Client: My target is an ABM domain-containing protein from Alphaproteobacteria: MQARLFMMTLGPGMRDVATAIANEAYQTSKGMPGFVSATYMIFDEAGGEYGSLTVWKTEADANAAAEKLTPWVMQKIGDKFKSPPVIRLAEIHEPA

The starting minibinder is: SHKRYRLVVKIVRLILKISLKNAEKISYEDLEFILSKLWNIFVQFMKDVKEDENYDEELEEIAEEFPQIIYKYGFPLQDILEEKKRELQ

The two are predicted to dock like this:
């Protein structure tokens, strides 16, 4: 399984915008091939740091989802980004 | 007005594609400068589009295209920038 981390900095006062985007991204993600789970995180509300950790069956599934969702997020709130988003893809190790 | 938006997208696409093709030969400092400038252009573009009084279907199509270009060419180049940064220290 593959994990995809997406982190963005929007600045202060953006919580409602960030959570609305997360809700919509979740609805799209859960209908896509290979979706396992999604966790949406608020790292720093004062600094406007938000992220998602999504889990997919394969790297190909994660990449296909990213191709659809990342440009969509950037179109929706790209004018609010304080910096380029941080994106990491990782293989998941399940502990014994 | 929309002609200017199309020109910005076209120029950014060209710069990103050339930079990506030549990324191994570009210094960390030059690549960081290029990506920083292009990111600022993207953010300002999206602000200008959302504030444009003449927003229409054509402008909507342009505004959808630019994020696709950033995803396709910009993020791979950003990954290379981060790799070059790690090689320095």
């Amino acid at each position: 399984m593959q994990a995809r981390l997406f982190m963005m900095t929007l600045g202060p006062g953006m919580r409602d915008v960030a959570t609305a985007i997360a809700n919509e991204a979740y609805q799209t993600s859960k209908g896509m091939p290979g979706f396992v789970s999604a966790t949406y995180m608020i790292f720093d509300e004062a600094g406007g740091e938000y992220g998602s950790l999504t889990v997919w069956k394969t790297e190909a599934d994660a990449n296909a989802a990213a191709e659809k969702l990342t440009p969509w997020v950037m179109q929706k709130i790209g004018d609010k980004f304080k910096s380029p988003p941080v994106i990491r893809l990782a293989e998941i190790h399940e502990p014994a | 007005s929309h002609k200017r938006y199309r020109l910005v997208v076209k120029i950014v696409r060209l710069i990103l594609k050339i930079s990506l093709k030549n990324a191994e030969k570009i210094s960390y400092e030059d690549l960081e400068f290029i990506l920083s400038k292009l990111w600022n252009i993207f953010v300002q573009f999206m602000k200008d589009v959302k504030e444009d009084e003449n927003y229409d279907e054509e402008l909507e199509e342009i505004a959808e295209e630019f994020p696709q270009i950033i995803y396709k060419y910009g993020f791979p180049l950003q990954d290379i920038l981060e790799e070059k940064k790690r090689e320095l220290q």

How does it sit on the target?

Consultant: The structures and binding outcomes here are all computed, not measured. The binder uses its second and third helices. On helix 2, W39 rests on a target loop at F81, S83, P84 and P85, while F42, V43 and M46 cover the target's helical residues M74, Q75, G78 and D79. Binder K50 forms a salt bridge with target D79 and a hydrogen bond to the backbone of target K76.

On helix 3, P67, Q68 and I70 gather around target P71 and M74. Binder Y71 lies against target A66, E67, T70 and P71, hydrogen bonding to the E67 backbone, and binder F75 fits among target T70, M74, P85 and I87.

Client: In the first trial, would Q68E disrupt binding to the target?

Consultant: Yes, predicted binding is weaker. Either side chain touches target P71, so the contacts don't explain it, though the new negative charge may sit poorly near target E67. The starting design remains the parent, the best design so far.

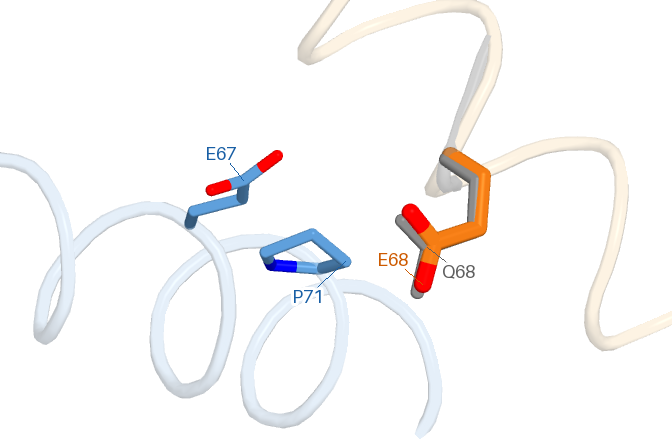
Binder Q68E beside target E67 and P71, with the old side chain gray, the new one orange and target residues blue. Throughout, dashed lines are the polar contacts of just the one model drawn; the text goes by what most predictions agree on, which may be fewer bonds.

Client: Say what K50I+F75A does to the interaction.

Consultant: It loosens the modelled interaction greatly, leaving no reliable placement for the binder. Isoleucine cannot form lysine's salt bridge to target D79, and alanine lacks the ring that reaches target M74 and I87. Either loss could be responsible.

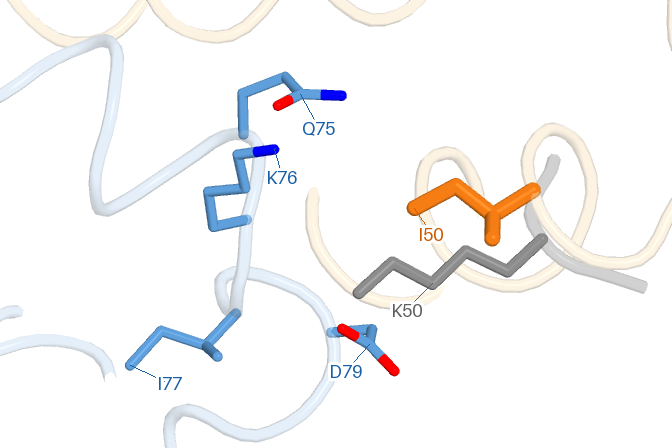
Binder K50I near target Q75, K76, I77 and D79, with the variant laid onto the parent's pose.

Client: Quick question: is E64G predicted to make it bind better?

Consultant: Yes, predicted binding goes up. Position 64, on helix 3, only grazes target Q75 before and after, but binder E60 gains hydrogen bonds to Q75, including through the backbone. Removing the side chain may let this stretch settle closer to the target. E64G is carried forward in the new parent.

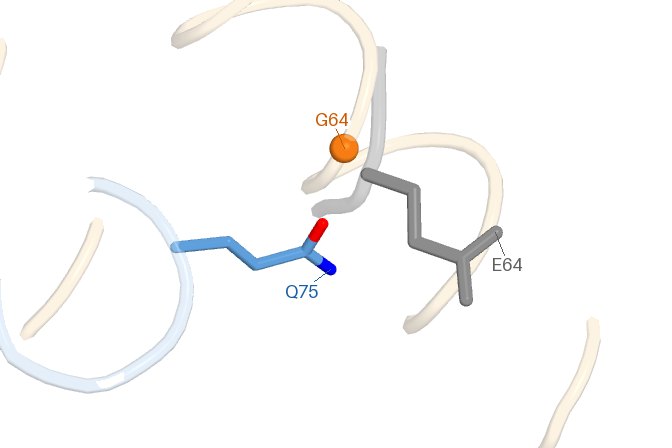
Binder E64G beside target Q75.

Client: In your view, does F42Y+Q68E make the binder stick better?

Consultant: No, it makes predicted binding much worse. Binder Y42 still meets target M74 and G78 and adds a hydrogen bond to the M74 backbone, while binder E68 stays on target P71. Elsewhere, the parent's contact between binder K47 and target D79 disappears, as does a hydrogen bond from binder E60 to target Q75. This trial alone cannot divide the blame.

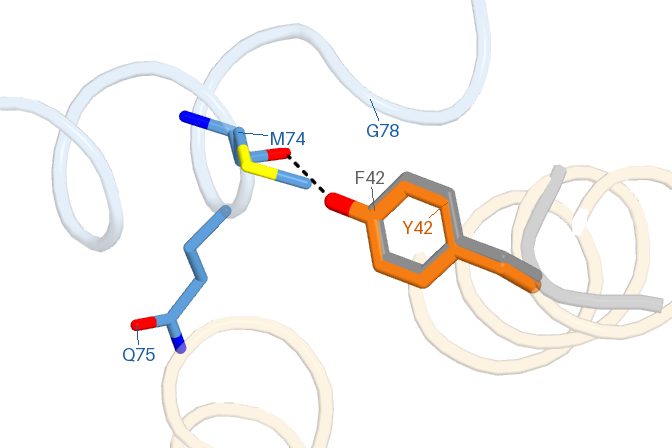
Binder F42Y with target M74, Q75 and G78.

Client: What is the expected binding outcome of G74F?

Consultant: Probably unchanged binding. This helix 3 glycine has no steady partner, and phenylalanine reaches target P84. However, binder E60 loses its hydrogen bonds to target Q75, and binder I70 leaves target M74. The gain and losses may cancel, and the parent stays.

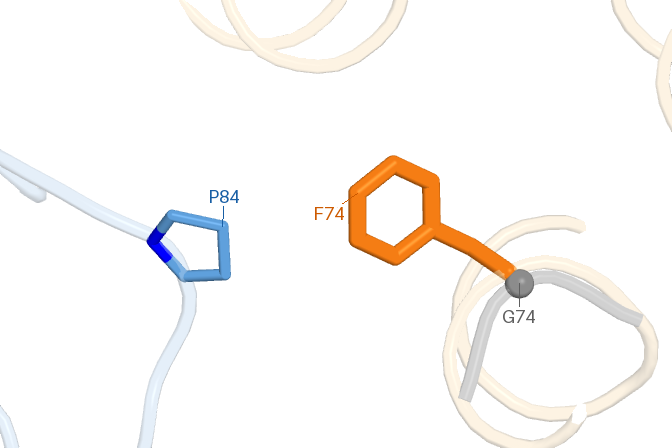
Binder G74F beside target P84.

Client: Would M46L+P67T be expected to bind less well than the parent?

Consultant: Yes, weaker binding is predicted. Binder position 46 shifts from target Q75 and D79 to G78 and D79, while T67 keeps proline's contacts with target P71, M74 and Q75. Binder F42 also loses target G78, and binder Y71 loses target A66. The branched side chains may alter how the helices sit, but neither replacement is isolated.

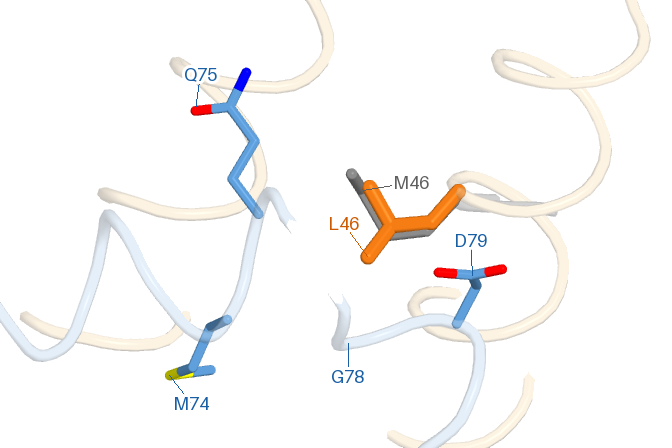
Binder M46L with target M74, Q75, G78 and D79.

Client: Would F42Y alone disrupt binding?

Consultant: Yes, binding is predicted to suffer. The ring keeps target M74 and G78 and again gains a hydrogen bond to the M74 backbone, while binder E60 loses one to target Q75. A buried hydroxyl must shed water and find room, and the new bond may not repay that cost.

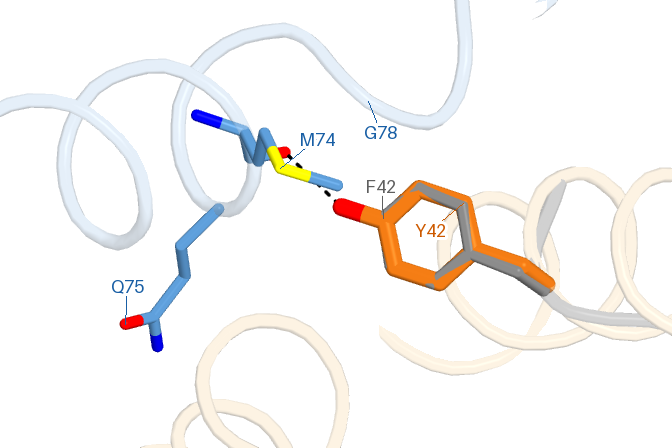
Binder F42Y among target M74, Q75 and G78.

Client: Say what W39L does to the interaction.

Consultant: It loosens the predicted interaction. In the parent, W39 spans target M74, F81, S83, P84 and P85, whereas leucine reaches only S83 and P84. Binder F42 picks up target F81, but binder E60 loses a hydrogen bond to target Q75. Leucine seems too small to cover the loop as tryptophan's broad ring does.

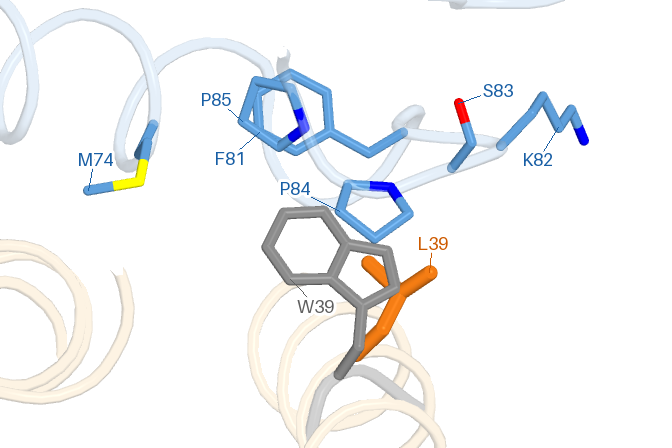
Binder W39L with target M74 and the stretch from F81 to P85.

Client: Briefly, is A63Y expected to make it bind better?

Consultant: No, it is predicted to bind far worse. This helix 3 alanine only brushes target Q75. Tyrosine presses against Q75 and hydrogen bonds to its backbone, but binder E60 loses its own bonds to that residue. The bulky ring probably prevents a close fit here.

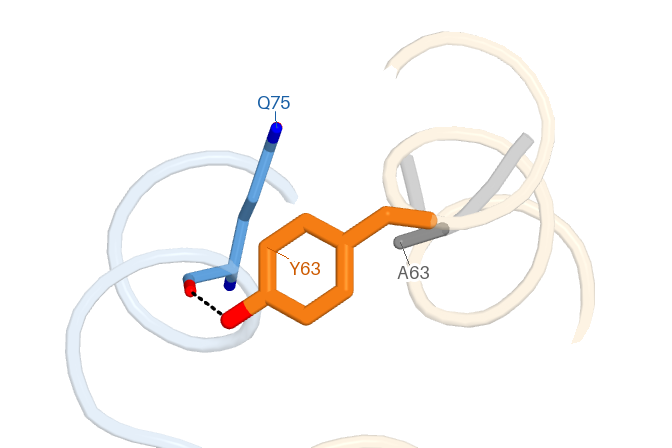
Binder A63Y beside target Q75.

Client: What is your view of A63I+F75A: does it stick better?

Consultant: No, computed binding is much worse, and no trustworthy pose emerges. Isoleucine adds bulk beside target Q75, while alanine removes the ring lying among target T70, M74, P85 and I87. Crowding and lost hydrophobic contact are both plausible causes.

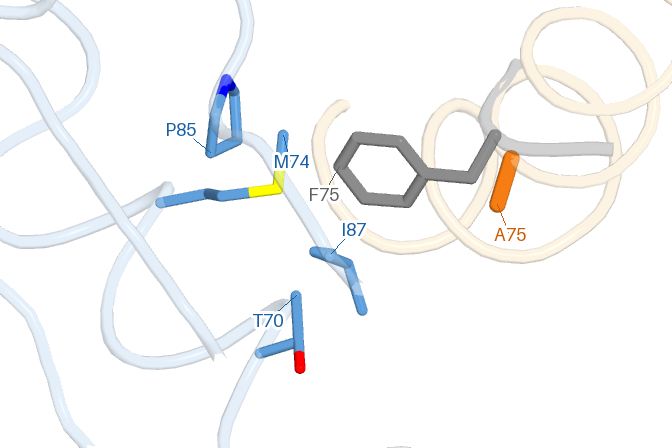
Binder F75A near target T70, M74, P85 and I87, with the variant overlaid on the parent's pose.

Client: What outcome is expected for F75M?

Consultant: Probably diminished binding. Methionine keeps target M74 and P85 but gives up T70 and I87, and binder E60 loses a hydrogen bond to target Q75. A flexible hydrophobic chain apparently fills this patch less well than a flat ring.

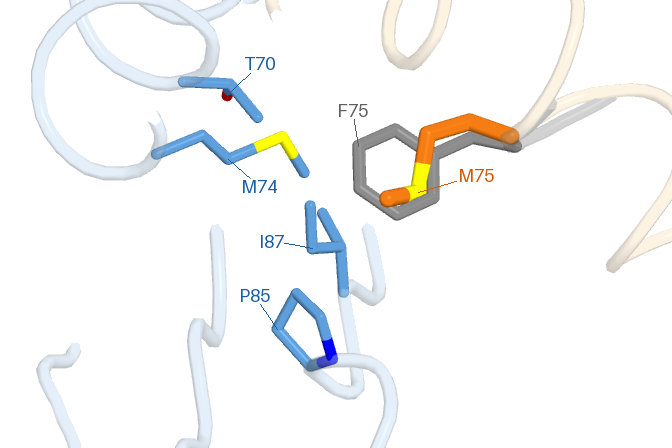
Binder F75M among target T70, M74, P85 and I87.

Client: Would the Y71R variant be expected to bind less well than the parent?

Consultant: Yes, far weaker binding is predicted. Tyrosine lies along target A66, E67, T70 and P71 and bonds to the E67 backbone. With arginine, the binder's position becomes uncertain. Although target E67 is acidic, a positive charge seems no substitute for a ring against this helix.

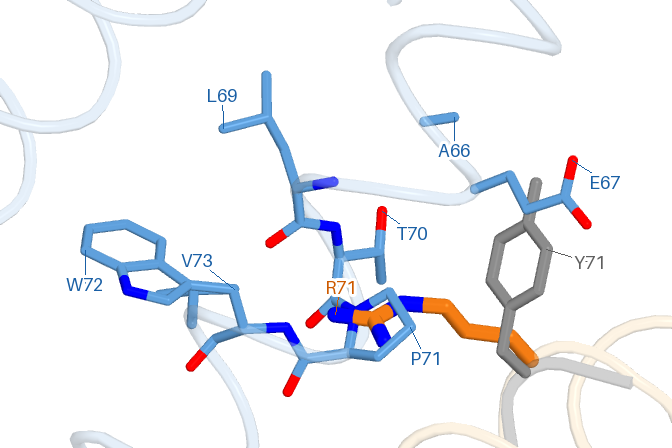
Binder Y71R near target A66, E67, T70 and P71, with the variant laid onto the parent's pose.

Client: Would E60L disrupt binding?

Consultant: Yes, modelled binding drops. Glutamate hydrogen bonds to target Q75, whereas leucine has no polar side chain to offer and hardly reaches it. This supports the idea that those bonds contribute to the benefit of E64G.

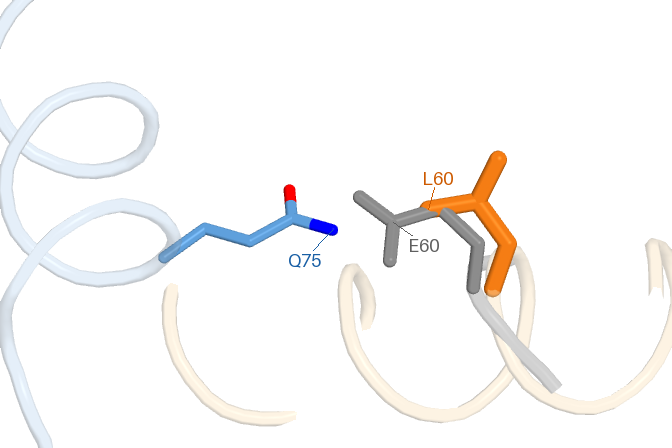
Binder E60L beside target Q75.

Client: Say what K47Y+F75P does to the interaction.

Consultant: It loosens the predicted interaction severely, with no dependable pose left. Tyrosine removes a positive charge beside target D79. Proline removes the ring that meets target T70, M74, P85 and I87, and may also distort helix 3. Their effects cannot be separated here.

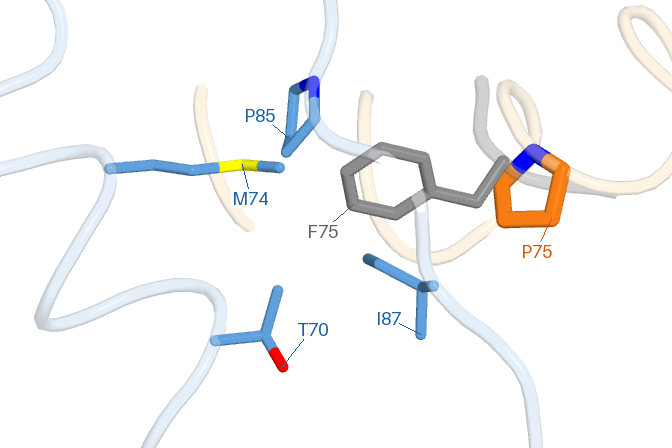
Binder F75P with target T70, M74, P85 and I87.

Client: Quick question: does F42W+K50N improve binding?

Consultant: No, predicted binding is far worse, and the complex is too uncertain to read new contacts from. Tryptophan may be too large for phenylalanine's place against target M74 and G78. Asparagine, short and neutral, cannot keep the salt bridge to target D79 and may not reach the target's K76 backbone. Either or both could matter.

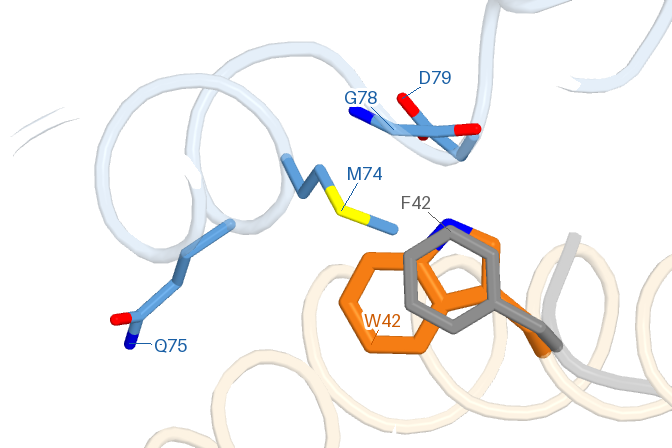
Binder F42W with target M74, Q75, G78 and D79.

Client: In your view, does P67A+G74F make the binder stick better?

Consultant: Yes, it improves predicted binding. Binder A67 keeps proline's contacts with target P71, M74 and Q75, and binder F74 adds target P84, although binder M46 loses target Q75. This time the contacts of binder E60 and I70 survive. Since G74F alone makes little difference, the gain seems to need P67A, by itself or in combination. Alanine may give a more regular helix that accommodates the new ring. Both replacements enter the parent.

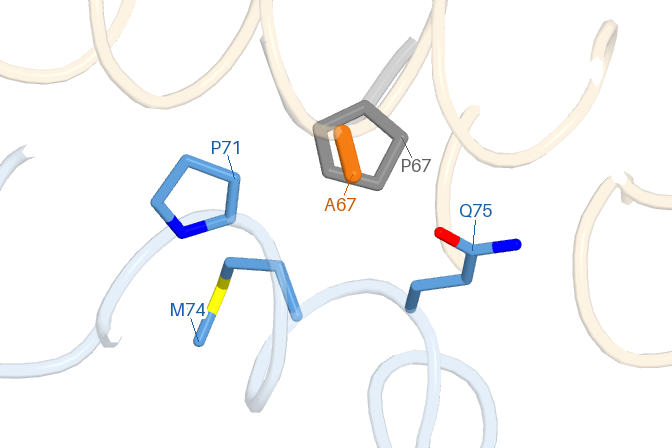
Binder P67A with target P71, M74 and Q75.

Client: What is the expected outcome of N40K?

Consultant: Probably unchanged binding. Neither asparagine nor lysine makes lasting contact with the target from this helix 2 position, which likely explains the indifference. The parent keeps N40.

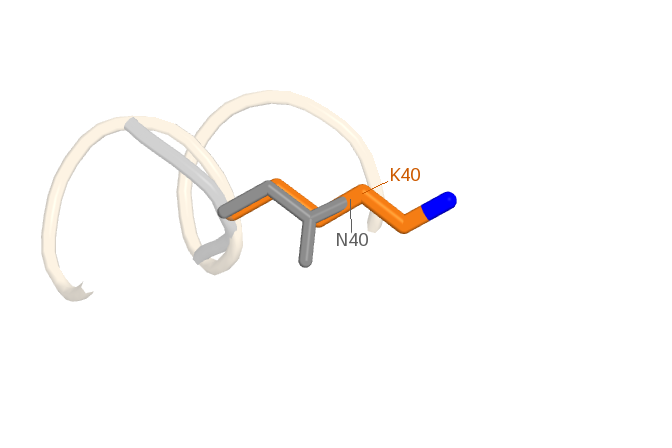
Binder N40K, with no target residue close enough to draw.

Client: Would Q68E be expected to bind less well than this parent?

Consultant: No, comparable binding is predicted. Both side chains again touch target P71. The contacts don't explain why the penalty seen in the starting design fades, but any cost of the charge evidently depends on context. Binder Q68 stays.

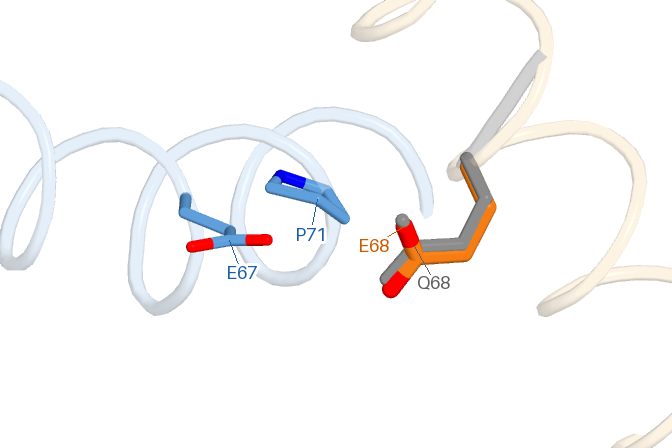
Binder Q68E beside target E67 and P71.

Client: Which design is best overall?

Consultant: The one carrying E64G+P67A+G74F, which is predicted to bind far better than the start, with a confidently modelled interface: SHKRYRLVVKIVRLILKISLKNAEKISYEDLEFILSKLWNIFVQFMKDVKEDENYDEELEEIAGEFAQIIYKYFFPLQDILEEKKRELQ

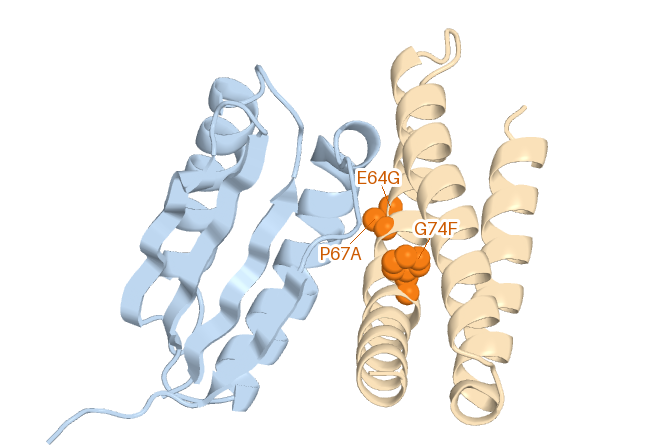
The whole final complex, with the target pale blue, the binder pale orange and side chains that differ from the start as orange spheres.

Client: So what does this target want from a binder?

Consultant: The predictions favor aromatic side chains over the target's helical face and the neighboring loop. On the binder, that means a broad W39 on the target's F81 to P85 loop, F42 against target M74 and G78, Y71 along target A66 to P71, and F75 among target T70, M74, P85 and I87. Each single replacement tried at these positions weakens predicted binding.

Around that core, they favor binder E60 as a hydrogen bonding partner for target Q75, with small residues at binder positions 63 and 64. Binder A67 is favored together with F74, which reaches target P84. Binder K47 and K50 suit the acidic target D79, and binder M46 is retained beside it, though these are only ever changed alongside other replacements. Binder position 40 tolerates lysine, while glutamate at 68 offers no gain.

The predictions argue against shrinking the core rings, swapping binder Y71 for arginine, adding a hydroxyl at binder 42 or putting a bulky ring at binder 63. A new contact is best judged together with the existing ones it disturbs.